A glutamate on a helix of the target, a helicase from Prevotellaceae, hydrogen-bonds to the backbone where the binder's first helix begins. Beside it, target helices and strands form a hydrophobic surface bordered by mostly acidic side chains. The binder is an 84-residue minibinder. All structures and binding outcomes here are computed predictions, not assay results.

Target sequence: MNHLSINAINVHSPYIVGFDGKVFQFVTDHGITYRVDFELDSNPFFTAYWFNLANPEHLKSPHDPKISETVICIIEEFFRQNPDILLYMCSTEGGKQAQRARLFLRWFNGAEQQKHYVARSVEVRGEEGRTEYVALIVQRSNPQLEEILAVFDEEAAMFNDMKP

Starting binder: MKKLPRYFTTMMIIRNFIKAAAKERSLRSDKLDLKDFIWYRALLIRILEEDKGLSPEEVRALTEVVRQLREMIQELARRIARAQ

Modelled complex:
């Protein structure tokens, strides 16, 4: 992964973002710590990263739009440095993480972000009604955009149809 | 236009589930993961047996995910037995 500029992130980020060499971290006005990282997928075919967002103390947060605004600043800097596929997975059983994932995906489907990005999502069903939410985000300038979206949509449909 | 491997999203999703399962979470999560992973492994084996259009590289990648699923299934079974 190419280096991300903390200074570039912090120009517009409502919370100050720190970086320890692997994990991006910020603390909200309510004292809640959030951690963000990007993990390279090990596939041999192409470069893709998993976006991870954690609230490690599992503290309840009141409504705080600065959280999503901060995370978006981090992701925009990621895409400035890494013109790659970004994947995100969360479980609806995880509660707050699923809500935050859906909220930031709505932002990437907003009018300004749609000029630069495409986002797709699928709900993956597991045993006893357990579900996972998988999202793919890619820049519109990606030279394989149409193939990536077509394959993602086809596999998402297949994945759900294969479960009884 | 260059070829994305068939099933690349499926493989990426399953590998991410395996990573999540490697972390100790709960007995209930381990039991659900075990059932899901047995299903995923059976699916990938069927693809390997039935899809004649797979490239050698696609076969290697799918086979590696099958191997990773087998290892995690064994680990989940050990965790569940230990909790009994």
């Amino acid at each position: 992964m190419n280096h991300l500029s903390i200074n570039a992130i912090n120009v517009h980020s409502p919370y100050i973002v720190g970086f320890d060499g692997k994990v991006f971290q910020f603390v909200t006005d309510h004292g809640i710590t959030y951690r963000v990282d990007f993990e390279l997928d090990s596939n041999p075919f192409f470069t893709a990263y998993w976006f991870n967002l954690a609230n490690p103390e599992h503290l309840k947060s009141p409504h705080d739009p600065k959280i999503s605004e901060t995370v978006i600043c981090i992701i925009e800097e990621f895409f400035r440095q890494n013109p790659d596929i970004l994947l995100y997975m969360c479980s609806t059983e995880g509660g707050k993480q699923a809500q935050r994932a859906r909220l930031f995906l709505r932002w990437f489907n907003g009018a300004e972000q749609q000029k630069h990005y495409v986002a797709r999502s699928v709900e993956v069903r597991g045993e006893e009604g357990r579900t996972e939410y998988v999202a793919l985000i890619v820049q519109r300038s990606n030279p394989q955009l149409e193939e990536i979206l077509a394959v993602f949509d086809e596999e998402a449909a297949m994945f759900n149809d294969m479960k009884p | 236009m260059k070829k994305l491997p068939r099933y690349f999203t499926t493989m990426m999703i399953i590998r991410n589930f395996i990573k999540a399962a490697a972390k100790e979470r709960s007995l209930r999560s381990d039991k659900l993961d075990l059932k899901d992973f047995i299903w995923y492994r059976a699916l990938l084996i069927r693809i390997l047996e039935e899809d004649k259009g797979l490239s050698p590289e696609e076969v290697r990648a799918l086979t590696e995910v099958v191997r990773q699923l087998r290892e995690m299934i064994q680990e989940l079974a050990r965790r569940i037995a230990r909790a009994q």

Each trial makes its swaps in the template, the best design so far, and is compared with it.

Trial 1 puts serine in place of the binder's Met12, and the predicted binding outlook is likely neutral. The methionine, on helix 1, lies against target Asp41, Phe46, Ala48, Trp50 and Leu87. Serine gives up that packing but hydrogen-bonds to Asp41, which may offset the loss. The template is unchanged.

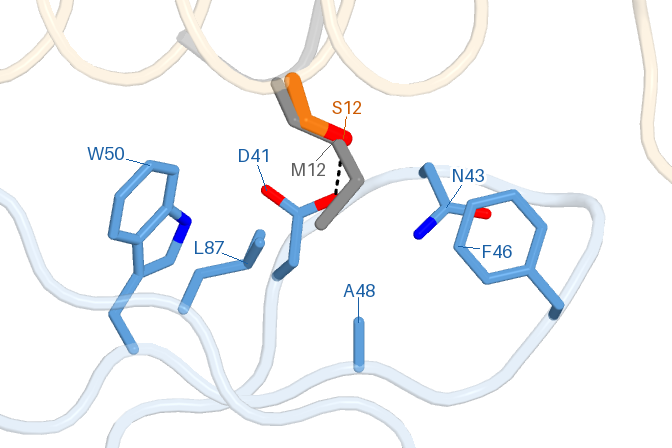
Serine (new side chain, orange) in place of Met12 (old, gray), with target residues including Asp41, Phe46 and Trp50 in blue. Throughout, dashed lines are the polar contacts of just the one model drawn; the description keeps to bonds found in a majority of the models.

Trial 2 combines valine in place of Pro5 with arginine in place of Tyr7. The computed effect on target binding is a probable impairment, and a large one. In the binder's opening loop, Pro5 rests on target Phe45 and Phe46, while Tyr7 touches target Met158 and bonds through its backbone to target Glu155, the glutamate at the start of helix 1. The variant cannot be placed reliably, so neither swap can be singled out. Both are dropped.

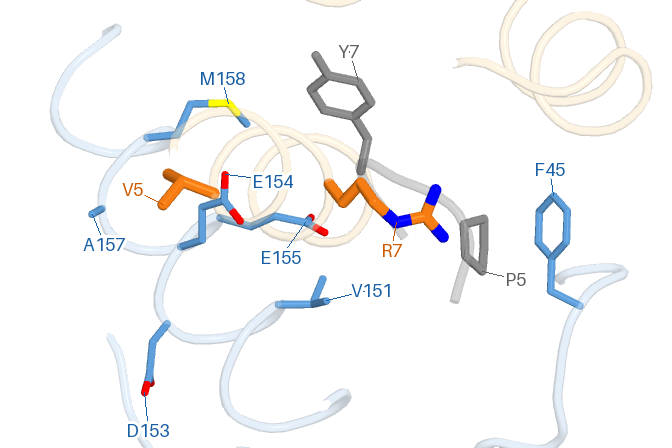
Valine in place of Pro5 and arginine in place of Tyr7, overlaid on the template's pose near target Phe45, Glu155 and Met158.

Versus the template, trial 3, with asparagine in place of Leu32 and isoleucine in place of Tyr40, is predicted to bind far worse. On binder helix 2, Leu32 leans on target Glu127, Glu128 and Arg130, and Tyr40 meets target Phe159. No dependable arrangement emerges for the variant. Losing either the nonpolar leucine or the aromatic ring could be responsible, and the template keeps both.

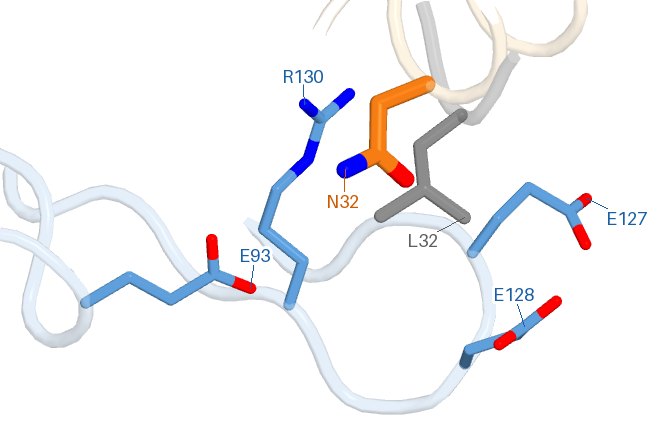
Asparagine in place of Leu32, overlaid on the template's pose beside target Glu127, Glu128 and Arg130.

In trial 4, introducing tyrosine in place of Pro5 sharply lowers the binder's predicted affinity. The proline's contacts with target Phe45 and Phe46 give way to an uncertain binding position. Although an aromatic ring might seem suited to those phenylalanines, the loop may need proline's compact shape or its restraint on the backbone. Proline stays.

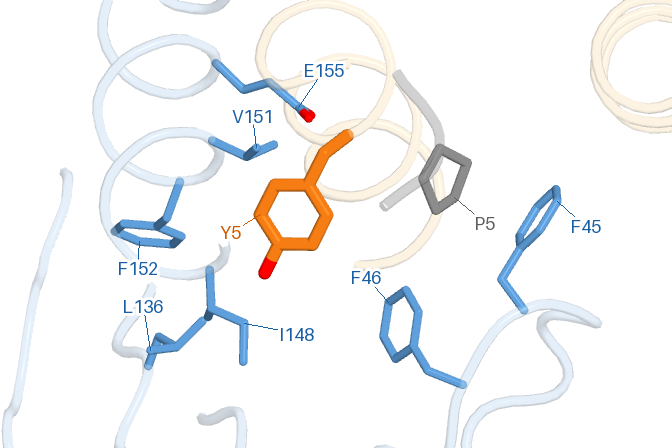
Tyrosine in place of Pro5, overlaid on the template's pose with target Phe45, Phe46, Ile148 and Val151.

With aspartate in place of Thr9, modelled binding in trial 5 trails the template's by a wide margin. The binder's threonine sits against target Phe152 and Glu155, its backbone bonded to the latter. The variant's contacts are too uncertain to describe, but a negative charge would plausibly fare poorly between a phenyl ring and another carboxylate. The swap is discarded.

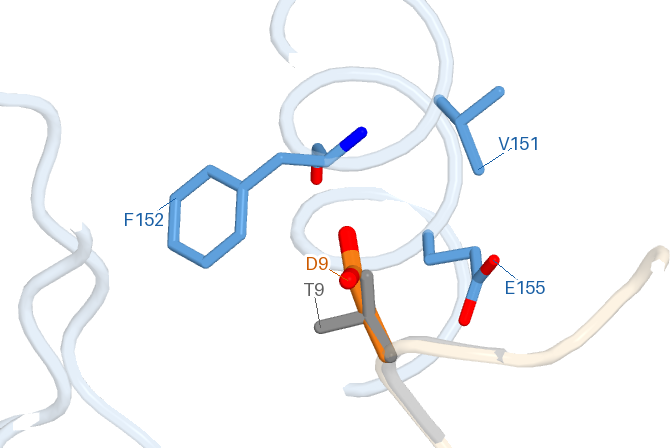
Aspartate in place of Thr9, overlaid on the template's pose beside target Val151, Phe152 and Glu155.

With arginine in place of Ala20 in trial 6, interaction with the target is expected to be favoured. The alanine, on binder helix 1, has no consistent partner, whereas arginine reaches target Glu132 to form a salt bridge. That gain apparently outweighs its closeness to the positive charge of target Arg130. Arg20 joins the template.

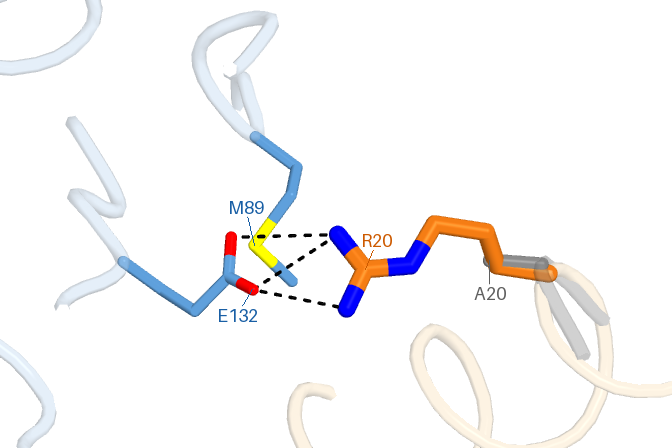
Arginine in place of Ala20, with target Met89 and Glu132.

Trial 7 has lysine in place of Leu4 and glutamine in place of Tyr40, and its predicted binding outlook is likely negative. Leu4, in the binder's opening loop, nestles among target Phe46, Gln144, Glu147 and Ile148; lysine touches only target Val151. Binder Met1 and Lys2 also lose contacts, while the glutamine still meets target Phe159. This suggests a loosened loop, though the swaps are not tested separately. Neither is kept.

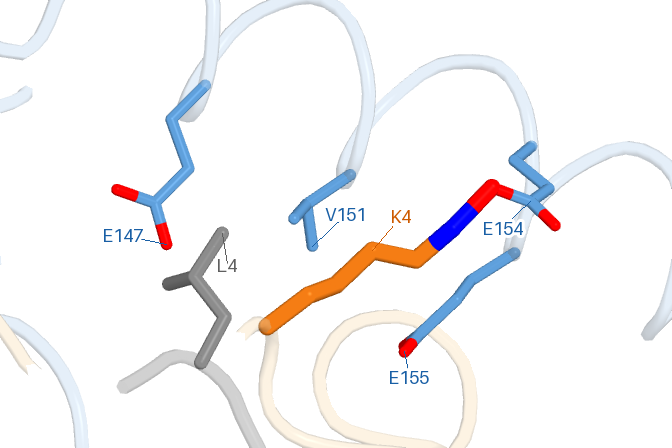
Lysine in place of Leu4, with the old binder overlaid on the new pose near target Glu147, Val151 and Glu155.

Trial 8 sets arginine in place of Asn16, a probable improvement in computed binding to the target. The asparagine, midway along binder helix 1, lies on target strand residues Trp50 and Met89. Arginine preserves that packing and adds a salt bridge to target Glu39 and a hydrogen bond to target Asn52. These seem to more than repay some lost packing by binder Met12 and Lys19. Arg16 is carried forward.

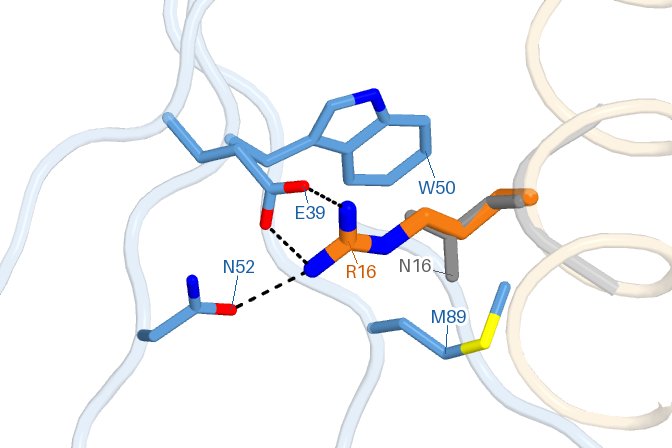
Arginine in place of Asn16, with target Glu39, Trp50, Asn52 and Met89.

Against the template, trial 9, with aspartate in place of Pro5, is predicted to bind much worse. Aspartate still touches target Phe45 but loses Phe46, and binder Thr9 loses a hydrogen bond to target Glu155. Charge is a poor match for these aromatic rings, but the tyrosine result suggests that losing proline's shape also matters. The swap is set aside.

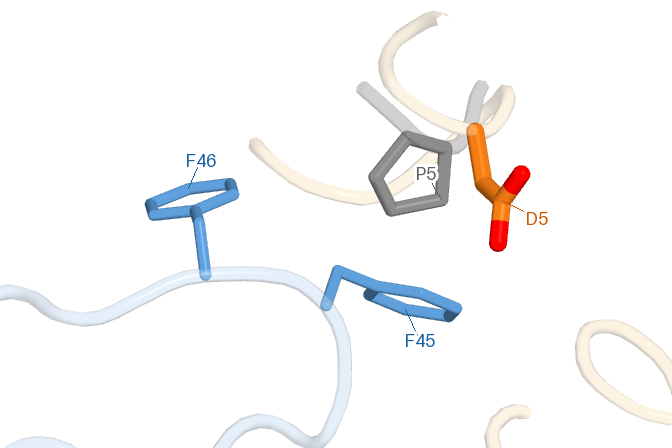
Aspartate in place of Pro5, with target Phe45 and Phe46.

In trial 10, introducing valine in place of Arg16 and histidine in place of Glu57 greatly lowers the binder's expected affinity. Valine retains the packing on target Trp50 and Met89 but cannot bond to Glu39 or Asn52. On binder helix 3, histidine only grazes target Phe45, where the glutamate rests against it. The lost polar bonds are a plausible cause, although either swap may contribute. The template stands.

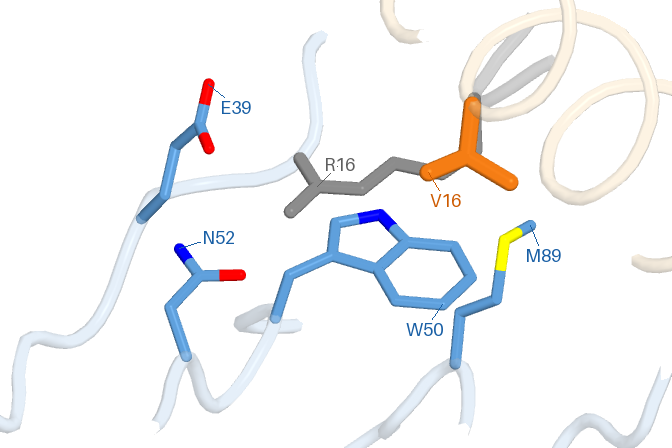
Valine in place of Arg16, with target Glu39, Trp50, Asn52 and Met89.

With leucine in place of Lys19, predicted binding in trial 11 falls behind the template's. The lysine, on binder helix 1, forms a salt bridge with target Glu39, which the uncharged leucine scarcely reaches. That pairing appears useful even with binder Arg16 engaging the same glutamate, and lysine stays.

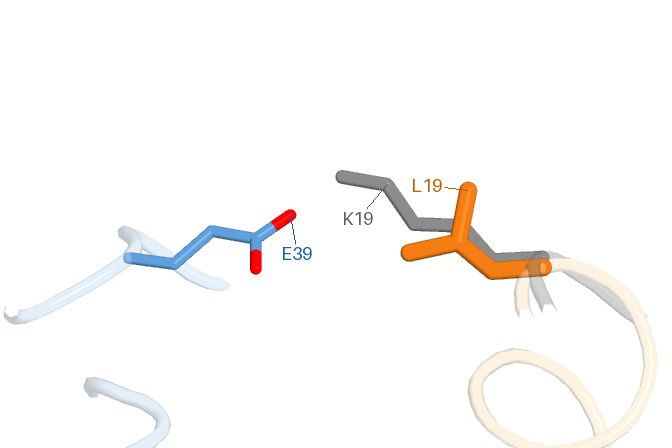
Leucine in place of Lys19, with target Glu39.

With phenylalanine in place of Thr9 and leucine in place of Thr10 in trial 12, the modelled interaction is favoured. Where binder Thr9 packs against target Phe152 alone, phenylalanine also reaches Ile85, Leu87, Ile148, Val151 and Glu155. Leucine maintains Thr10's contacts with target Met158 and Phe159. The threonines' side-chain hydrogen bonds to Glu155 disappear, but the backbone bonds survive. Filling the hydrophobic pocket probably outweighs that loss, though no variant isolates either swap. Both enter the template.

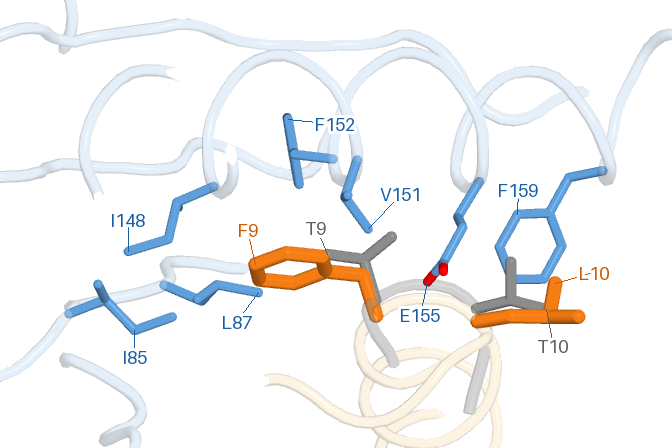
Phenylalanine in place of Thr9 and leucine in place of Thr10, with target Ile85, Leu87, Phe152, Glu155 and Phe159.

For trial 13, alanine in place of Arg46, the computed binding outlook is likely neutral. The arginine, on binder helix 2, only brushes target Met162, and alanine makes no lasting contact, so there seems little to lose. The template keeps arginine.

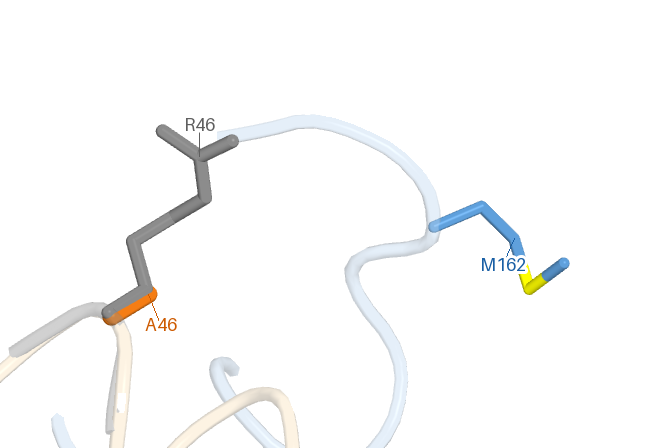
Alanine in place of Arg46, with target Met162.

Trial 14 puts valine in place of Phe8, a probable wash for predicted binding. At the start of binder helix 1, valine holds on to target Asn43 and Phe46 and the backbone bond to Glu155, but no longer reaches Ala48. Binder Met12 also loses some packing, while binder Pro5 and Phe9 gain contact with target Phe46, perhaps compensating. The swap is not adopted.

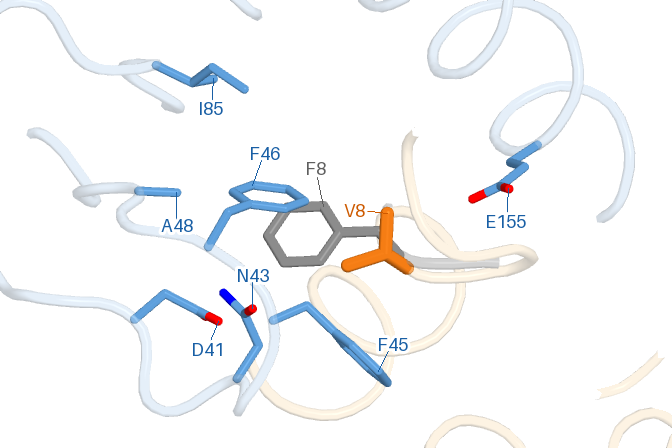
Valine in place of Phe8, with target Asn43, Phe46, Ala48 and Glu155.

Versus the template, trial 15, with lysine in place of Arg16, is expected to bind about equally well. Lysine reproduces the salt bridge to target Glu39, the hydrogen bond to Asn52 and the packing on Trp50 and Met89. A long side chain with a positive tip therefore seems to be what counts here. Arginine remains.

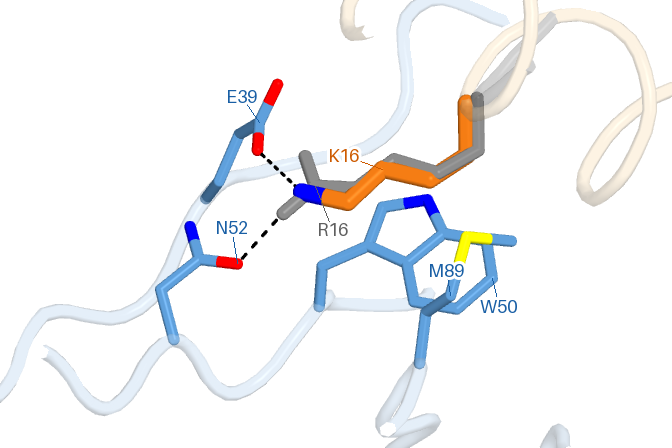
Lysine in place of Arg16, with target Glu39, Trp50, Asn52 and Met89.

In trial 16, introducing tyrosine in place of Lys3 leaves the binder's predicted affinity about level. The lysine, in the opening loop, hardly meets target Phe45 and Phe46. Tyrosine settles on Phe45, but binder Met1 and Lys2 lose their hold on the target's Pro143–Gln144 stretch, so the changes may cancel. The template is unchanged.

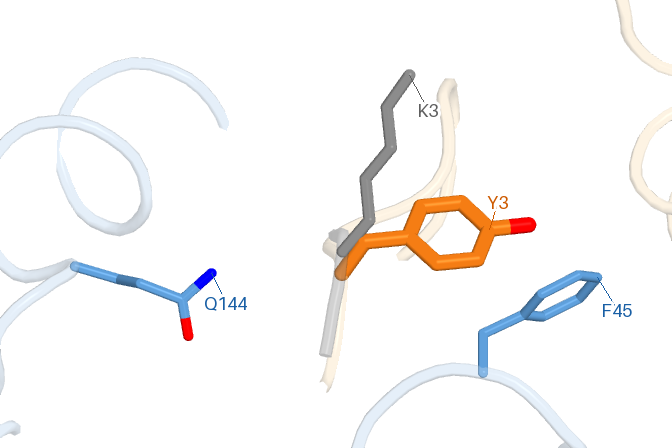
Tyrosine in place of Lys3, with target Phe45 and Gln144.

The best design overall is the trial 12 variant, which carries Phe9, Leu10, Arg16 and Arg20. It is predicted to bind far better than the start, and its interface is modelled with confidence.

Final binder: MKKLPRYFFLMMIIRRFIKRAAKERSLRSDKLDLKDFIWYRALLIRILEEDKGLSPEEVRALTEVVRQLREMIQELARRIARAQ

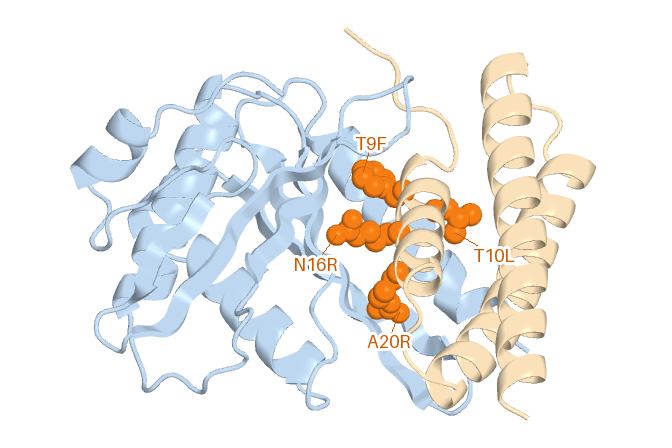
The whole final complex, with the target pale blue, the binder pale orange and side chains that differ from the start as orange spheres.

For this target, the predictions favour a binder whose first helix points its opening backbone at target Glu155 and carries large hydrophobic side chains at positions 9 and 10, the former filling the pocket by target Leu87 and Phe152. Further along that helix, they favour long, positive side chains: arginine or lysine at 16 and lysine at 19 for target Glu39, and arginine at 20 for target Glu132. They also favour keeping binder Pro5 against target Phe45 and, on the weaker evidence of paired swaps, binder Leu4, Leu32 and Tyr40. Binder positions 3, 8, 12 and 46 tolerate the swaps tried. The changes to avoid are replacing Pro5, placing an acid at position 9 and removing the positive charges that face target Glu39.